Scientist: The target is a Natrialbaceae protein annotated as Tat (twin-arginine translocation) pathway signal sequence: MVSRRNLLTSIATLTSATLAGCSTFLEEESDRHYANMYNGAEKPHDFVVTVTNKAGETIFDHEYELGARSADENRIIDGTPREVTVTIDDTNPVQFPWAPRDGVGTYPEDGCSEGTSASLVIYYQMATEEEITPIYGCATVRDQ

The starting nanobody, numbered sequentially, is: EVQLVESGGGLVQAGGSLRLSCVASGITFDSIVMAWYRQPPGNERDWVATIVLGVTDYADSVKGRFTVSRDNAKNTLYLQMNSLEPEDTATYYCWDFKRNIWGQGTLVTVSS

The two are predicted to dock like this:
Amino acid sequence: MVSRRNLLTSIATLTSATLAGCSTFLEEESDRHYANMYNGAEKPHDFVVTVTNKAGETIFDHEYELGARSADENRIIDGTPREVTVTIDDTNPVQFPWAPRDGVGTYPEDGCSEGTSASLVIYYQMATEEEITPIYGCATVRDQ
Amino acid sequence: EVQLVESGGGLVQAGGSLRLSCVASGITFDSIVMAWYRQPPGNERDWVATIVLGVTDYADSVKGRFTVSRDNAKNTLYLQMNSLEPEDTATYYCWDFKRNIWGQGTLVTVSS
């Protein structure tokens, strides 16, 4: 243990017990979601993905630099998503609602089971089309 | 290490059907994206079908005749091939997008 007497006094007052109890076991299944970006093209592409909540606040903003036929999975979206915006390279953005229940994929009608949460796959260029396909499923909730 | 093993190929007459299987071993079958490709004799490998969390997409040449599906409990990817044509003759491969790994292939020969 740290042999610092003043730290022990301070630590006793602000012990991680409050934070450890809250942060460690406050993995909020309803407030944690996942983003996965798949580049299905045979060329590298850059994707900027932004997710906003009901209030229009940005709760996810990430730039993916992906090689041909590559992916980046399981990035955390903290909060309740409402709308997703994807910019491919320098093109005009594409917008779509966060809609796991009404979308395509394996997301169940009754929602994800306990210990799992909604996960979005953004798939660029299925087959010969240059388009974004949002696909929803469930992912195991994990601590960062 | 992860392996994909295809099976179910063989000789079939035109108009017939085959069901291919691809079994994953050495991993939990947790890949989000799986696909089927084929390599006709003397040609390059061509995309056939993709499945992403139950959402499917097909090459125009097989649309309506082929169906891709997966059974995660059995770690198996399937390709149901109906109304086979001689042009479908190829070695068929399954592919794991994330890991960029291929099976060894299963030969399908469609005779006229």

Everything said here about structures and binding is computed, not measured.

What does Val52Phe + Leu53Asn + Phe97Met do to the binder?

Colleague: It is predicted to impair binding severely, so the start remains the reference. Originally, Val52 and Leu53 in CDR2 touch target Ile135, while Phe97 in CDR3 lies against target Tyr38. The variant cannot be placed reliably, so contacts cannot explain the loss.

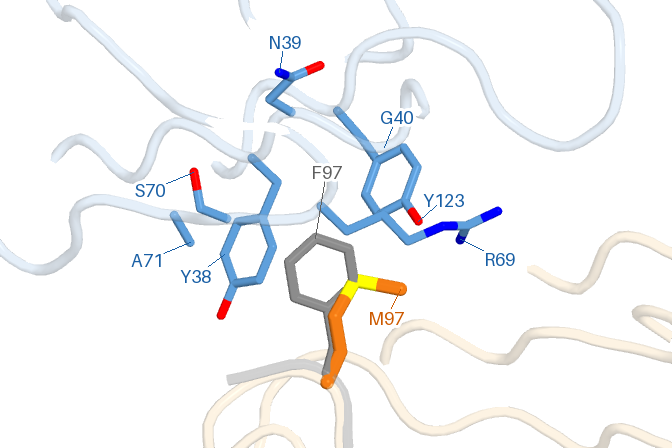
Phe97Met overlaid on the earlier pose near target Tyr38 and Arg69, with the old side chain gray, the new orange and target residues blue. These views use one predicted model apiece and draw its polar contacts as dashes; some don't hold up in repeat predictions, and the text doesn't count them.

Scientist: And Leu53Phe alone?

Colleague: Predicted binding is stronger, and this becomes the reference. Leucine touches target Ile135 and makes a backbone hydrogen bond with Thr106. Phenylalanine spreads across target Ser119, Val121, Ile135, Tyr136 and Gly137, suggesting that a broad ring covers these strands better.

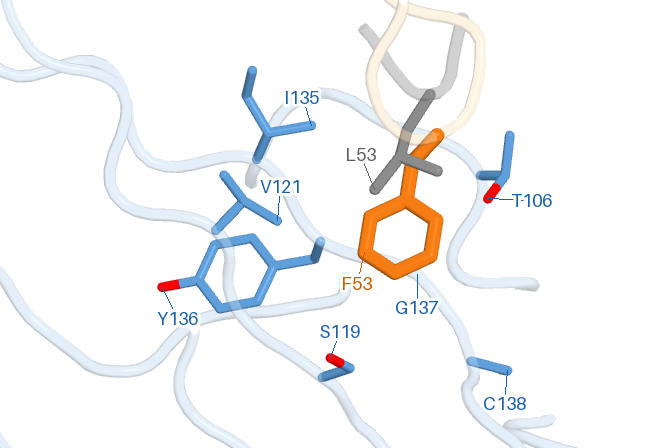
Leu53Phe beside target Ser119, Val121 and Ile135.

Scientist: What about Phe53Val + Lys98Thr?

Colleague: The modelled interface deteriorates sharply. Thr98 in CDR3 removes a positive charge near target Arg142 and hydrogen-bonds to Glu73, but Val53 reaches only target Thr106 and Ile135. Binder Ile32 and Val33 also lose their backbone hydrogen bonds to Glu73.

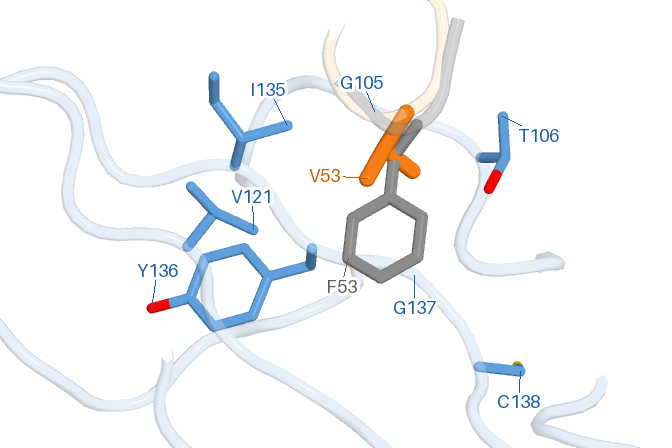
Phe53Val near target Thr106 and Ile135.

Scientist: Suppose the step is Thr50Asn + Phe53Val?

Colleague: Predicted binding is again much weaker. Position 50 in CDR2 trades a hydrogen bond with target Tyr38 for one with Tyr123, and valine gives up most of the ring's contacts. That recurring loss is a plausible cause, though neither step isolates it.

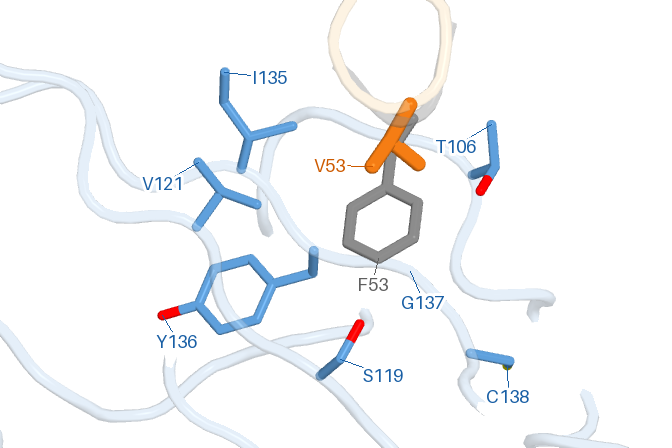
Phe53Val with target Val121, Ile135 and Gly137.

Scientist: How does Phe53Leu + Gly54Arg + Asp57Gly fare?

Colleague: It is predicted to bind more weakly. Arg54 gains a hydrogen bond to the backbone of target Gly105, but Leu53 covers less of the strands. Gly57, lacking a side chain, loses aspartate's hydrogen bonds to target Tyr123 and the Ala127 backbone.

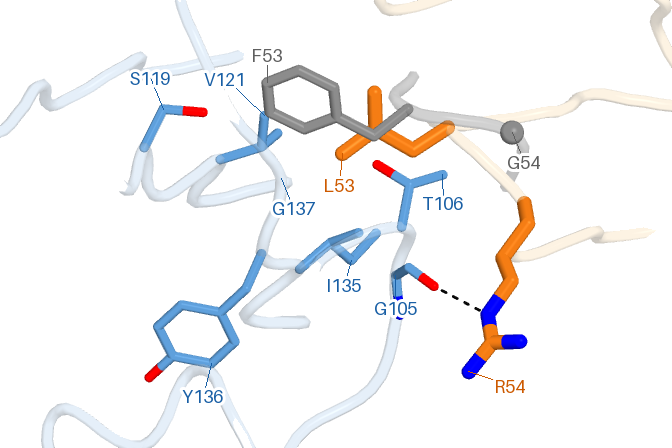
Phe53Leu and Gly54Arg near target Gly105, Thr106 and Ile135.

Scientist: And Thr50Arg + Phe53Thr?

Colleague: That is predicted to be strongly deleterious. Arg50 reaches target Tyr123 and Met126 but forfeits the hydrogen bond to Tyr38. The small, polar Thr53 touches only target Thr106, probably leaving the hydrophobic patch poorly covered. The reference still carries only Leu53Phe.

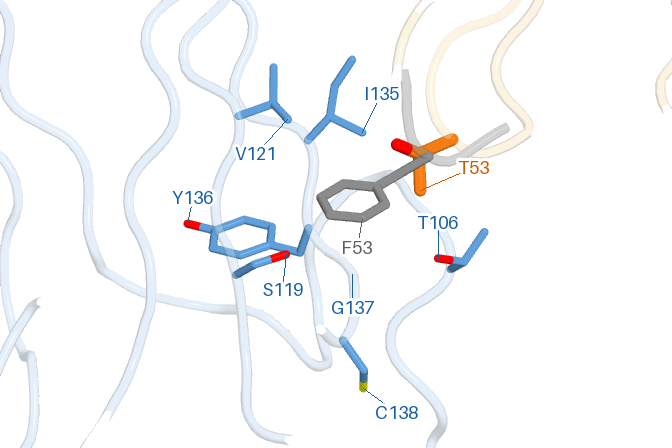
Phe53Thr beside target Thr106, Val121 and Ile135.

Scientist: What happens with Phe97Tyr + Lys98Tyr in CDR3?

Colleague: The modelled interface improves, and both changes are kept. Tyr97 stays against target Tyr38, Ser70 and Ala71 and adds a hydrogen bond to Tyr38. Tyr98 rests on target Glu73, without lysine's positive charge near Arg142. Either the added contacts or relief of repulsion could be responsible.

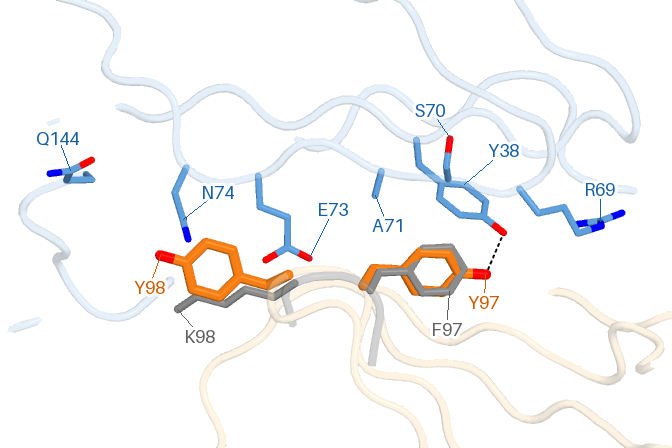
Phe97Tyr and Lys98Tyr with target Tyr38, Ala71 and Glu73.

Scientist: What does Ile32Leu do in CDR1?

Colleague: It is predicted to be neutral, so isoleucine stays. Leucine exchanges contact with target Ala139 for Asn36, Glu73 and Val121. Both residues make the backbone hydrogen bond to Glu73, which may matter more than where the side chain branches.

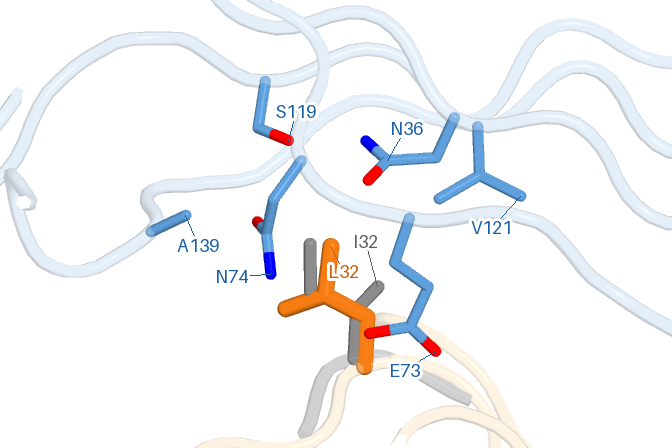
Ile32Leu among target Asn36, Glu73, Val121 and Ala139.

Scientist: And Val52Ala + Gly54Asn + Asp57Leu in CDR2?

Colleague: Predicted binding is far weaker, and the nanobody sits differently. Position 52 leaves target Val121, Tyr123 and Ile135 for Tyr38, and Asn54 bonds to target Glu73. Leu57 lands on target Val121 and Ile135, without aspartate's hydrogen bonds. The original residues may help set the binding orientation.

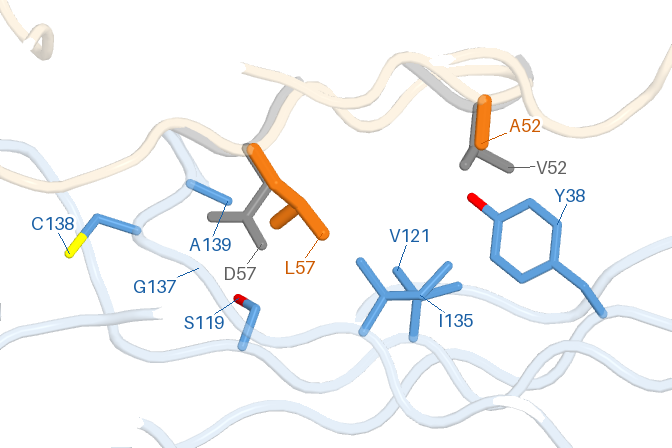
Asp57Leu and Val52Ala near target Tyr38, Val121 and Ile135, with the old binder overlaid on the new pose.

Scientist: What about Thr56Gly?

Colleague: Predicted binding is essentially unchanged, and the reference stands. Either residue at this CDR2 position only grazes target Met126, so the side chain seems to contribute little.

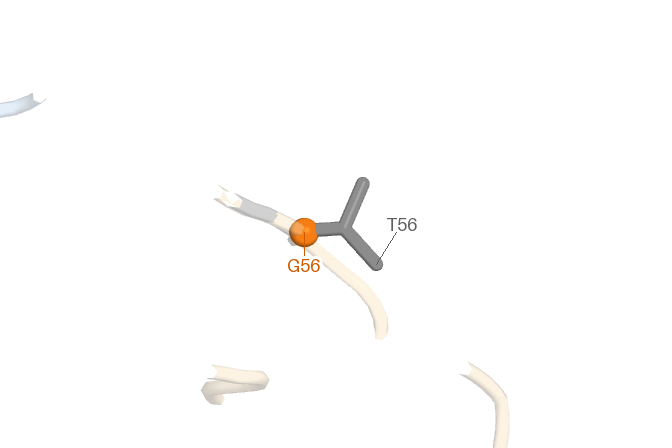
Thr56Gly, with no target residue near enough to draw.

Scientist: How about Phe29Ser + Thr56Gly + Tyr97Leu?

Colleague: It is predicted to bind more tightly and becomes the reference. Leu97 loses the hydrogen bond to target Tyr38 but still fits against Tyr38, Ser70 and Ala71. Ser29 brushes target Thr140, where phenylalanine had no consistent contact, and Gly56 has no steady partner. In CDR1, binder Asp30 gains a backbone hydrogen bond to target Asn74, while Ile32 and Val33 gain contacts with target Asn36 and Ala71, respectively. That loop may settle better, but no single change can take the credit.

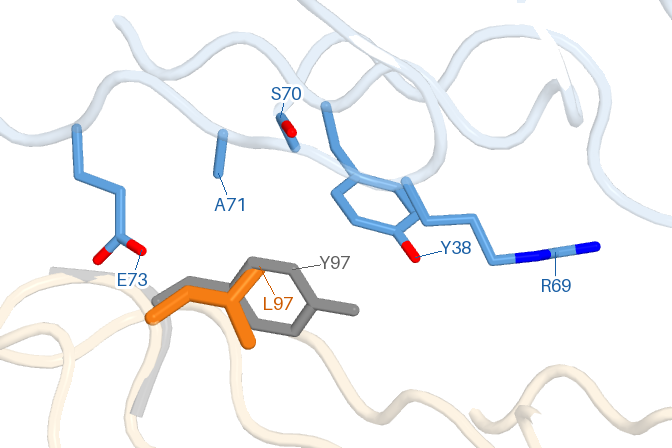
Tyr97Leu beside target Tyr38, Ser70 and Ala71.

Scientist: What does Phe53Leu do on this background?

Colleague: It is predicted to impair binding. Leucine keeps much of the strand contact, but loses target Ser119 and the backbone hydrogen bond that Phe53 now makes with target Thr106. Single changes in both directions thus favor phenylalanine, probably for its wider surface.

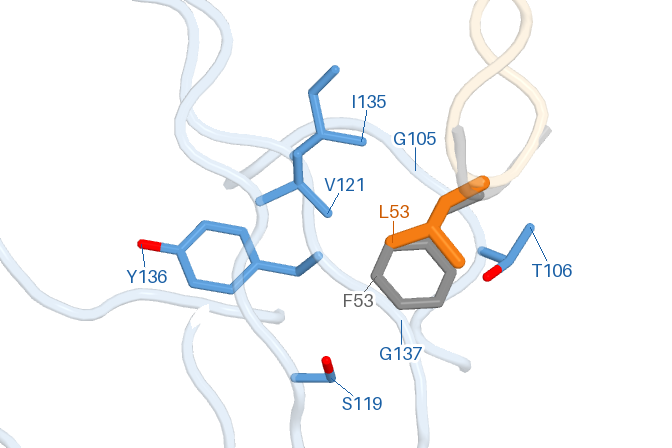
Phe53Leu near target Thr106, Ser119 and Ile135.

Scientist: And Leu97Phe?

Colleague: The modelled interface deteriorates. The ring adds contacts with target Gly40 and Arg69, yet binder Asp30 and Ile32 lose their backbone hydrogen bonds to target Asn74 and Glu73. Extra bulk here may come at the expense of CDR1's fit.

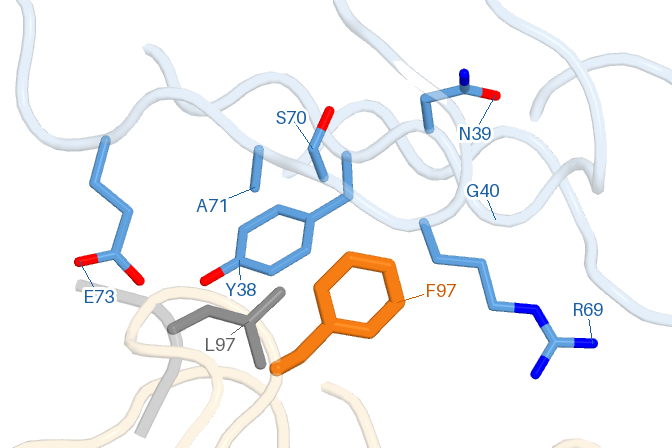
Leu97Phe with target Tyr38, Gly40 and Arg69.

Scientist: What comes of Val52Ile + Phe53Leu + Tyr98His?

Colleague: Predicted binding is much weaker. Ile52 adds contact with target Tyr38, but Leu53 loses target Ser119 and Val121. His98 bonds to target Glu73 without reaching Asn74 as tyrosine does. Phe53Leu alone costs less, so the other changes probably add to the loss.

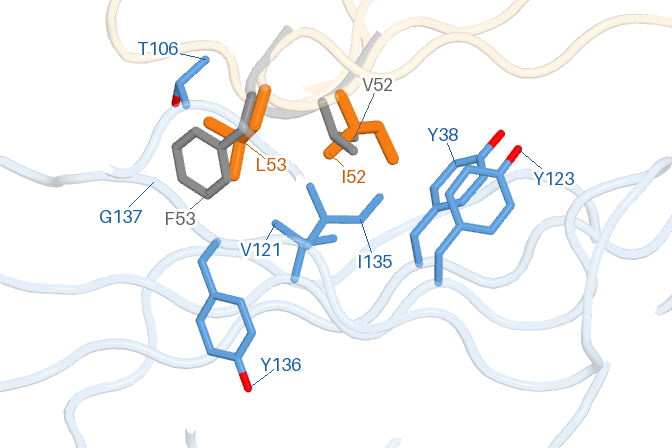
Phe53Leu and Val52Ile beside target Tyr38, Val121 and Ile135.

Scientist: And Val52Arg + Asp57Arg + Leu97Glu?

Colleague: This is predicted to be highly deleterious. No dependable arrangement emerges, so the new contacts are unknown. Plausibly, charges are poorly tolerated where Val52 and Leu97 meet the target's hydrophobic and aromatic side chains, and arginine cannot accept hydrogen bonds as Asp57 can.

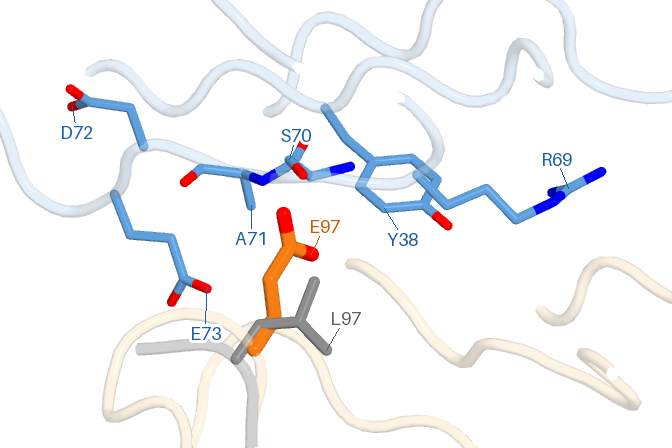
Leu97Glu overlaid on the earlier pose near target Tyr38, Ser70 and Ala71.

Scientist: What about Thr50Ile + Asp57Pro + Tyr98Thr?

Colleague: The modelled interface deteriorates greatly, and the binder shifts. Ile50 lacks threonine's hydroxyl and loses the bond to target Tyr38. Pro57 still touches target Met126 but bonds to neither Tyr123 nor Ala127, while Thr98 holds target Glu73 but loses Asn74. Removing several polar anchors together may unseat the binder.

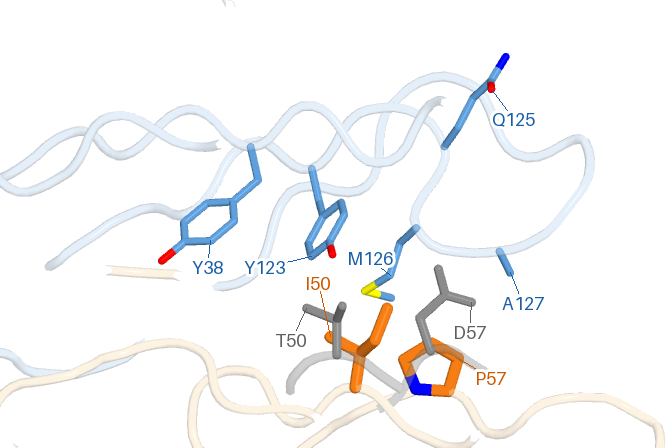
Asp57Pro and Thr50Ile near target Tyr38, Tyr123 and Met126.

Scientist: And Ser31Tyr + Val52Pro + Tyr98Asp?

Colleague: It is predicted to bind far more weakly. Position 31 stays marginal, skimming target Asn74 instead of Glu73, and Pro52 loses target Ile135. Asp98 forms a salt bridge with target Arg142 but brings negative charge close to Glu73. Repulsion, proline's backbone constraint and the loss of backbone hydrogen bonds from binder Asp30 and Ile32 could all contribute.

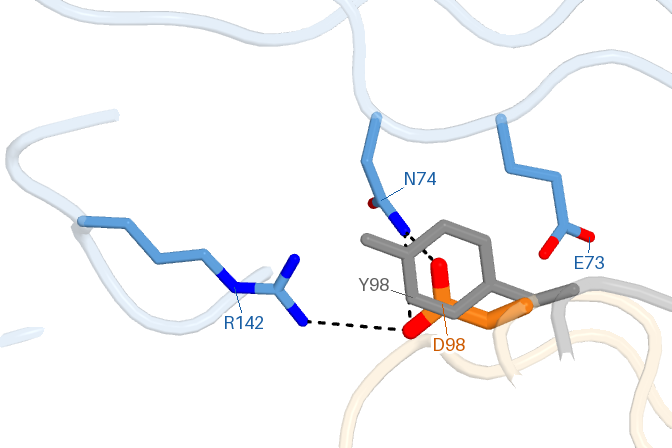
Tyr98Asp beside target Glu73, Asn74 and Arg142.

Scientist: Which design comes out best overall?

Colleague: The one carrying Phe29Ser + Leu53Phe + Thr56Gly + Phe97Leu + Lys98Tyr. Its interface is confidently modelled, and it is predicted to bind far more tightly than the start: EVQLVESGGGLVQAGGSLRLSCVASGITSDSIVMAWYRQPPGNERDWVATIVFGVGDYADSVKGRFTVSRDNAKNTLYLQMNSLEPEDTATYYCWDLYRNIWGQGTLVTVSS

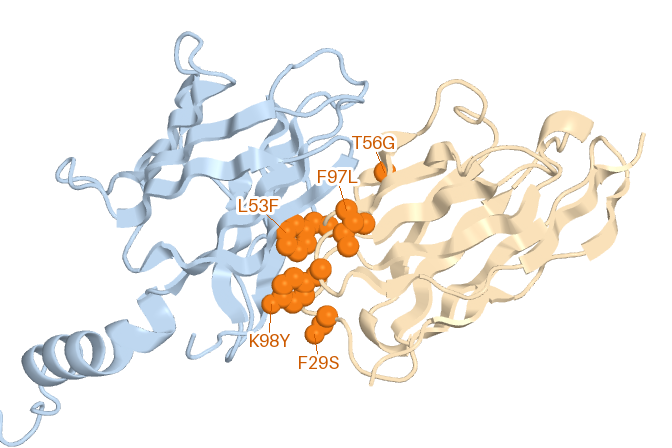
The final complex, with the target pale blue, the binder pale orange and side chains that differ from the start as orange spheres.

Scientist: So what does this target want from a binder?

Colleague: The predictions most clearly favor phenylalanine at binder position 53, covering the target strands around Val121 and Ile135, and leucine over phenylalanine at 97, against target Tyr38, Ser70 and Ala71. Single changes support both preferences.

Combined changes suggest keeping the binder's compact, hydrophobic Val52, with Thr50 hydrogen-bonding to target Tyr38, and Asp57 to target Tyr123 and Ala127. They also favor an uncharged aromatic residue at 98, near the target's oppositely charged Glu73 and Arg142, and a CDR1 backbone positioned to bond with Glu73 and Asn74. Binder position 32 tolerates leucine, and 56 glycine.

The predictions argue against shrinking residue 53 and, less certainly, against charges at 52 and 97 or removing the polar anchors at 50 and 57. An added contact is of little use if it unsettles the neighbouring loops.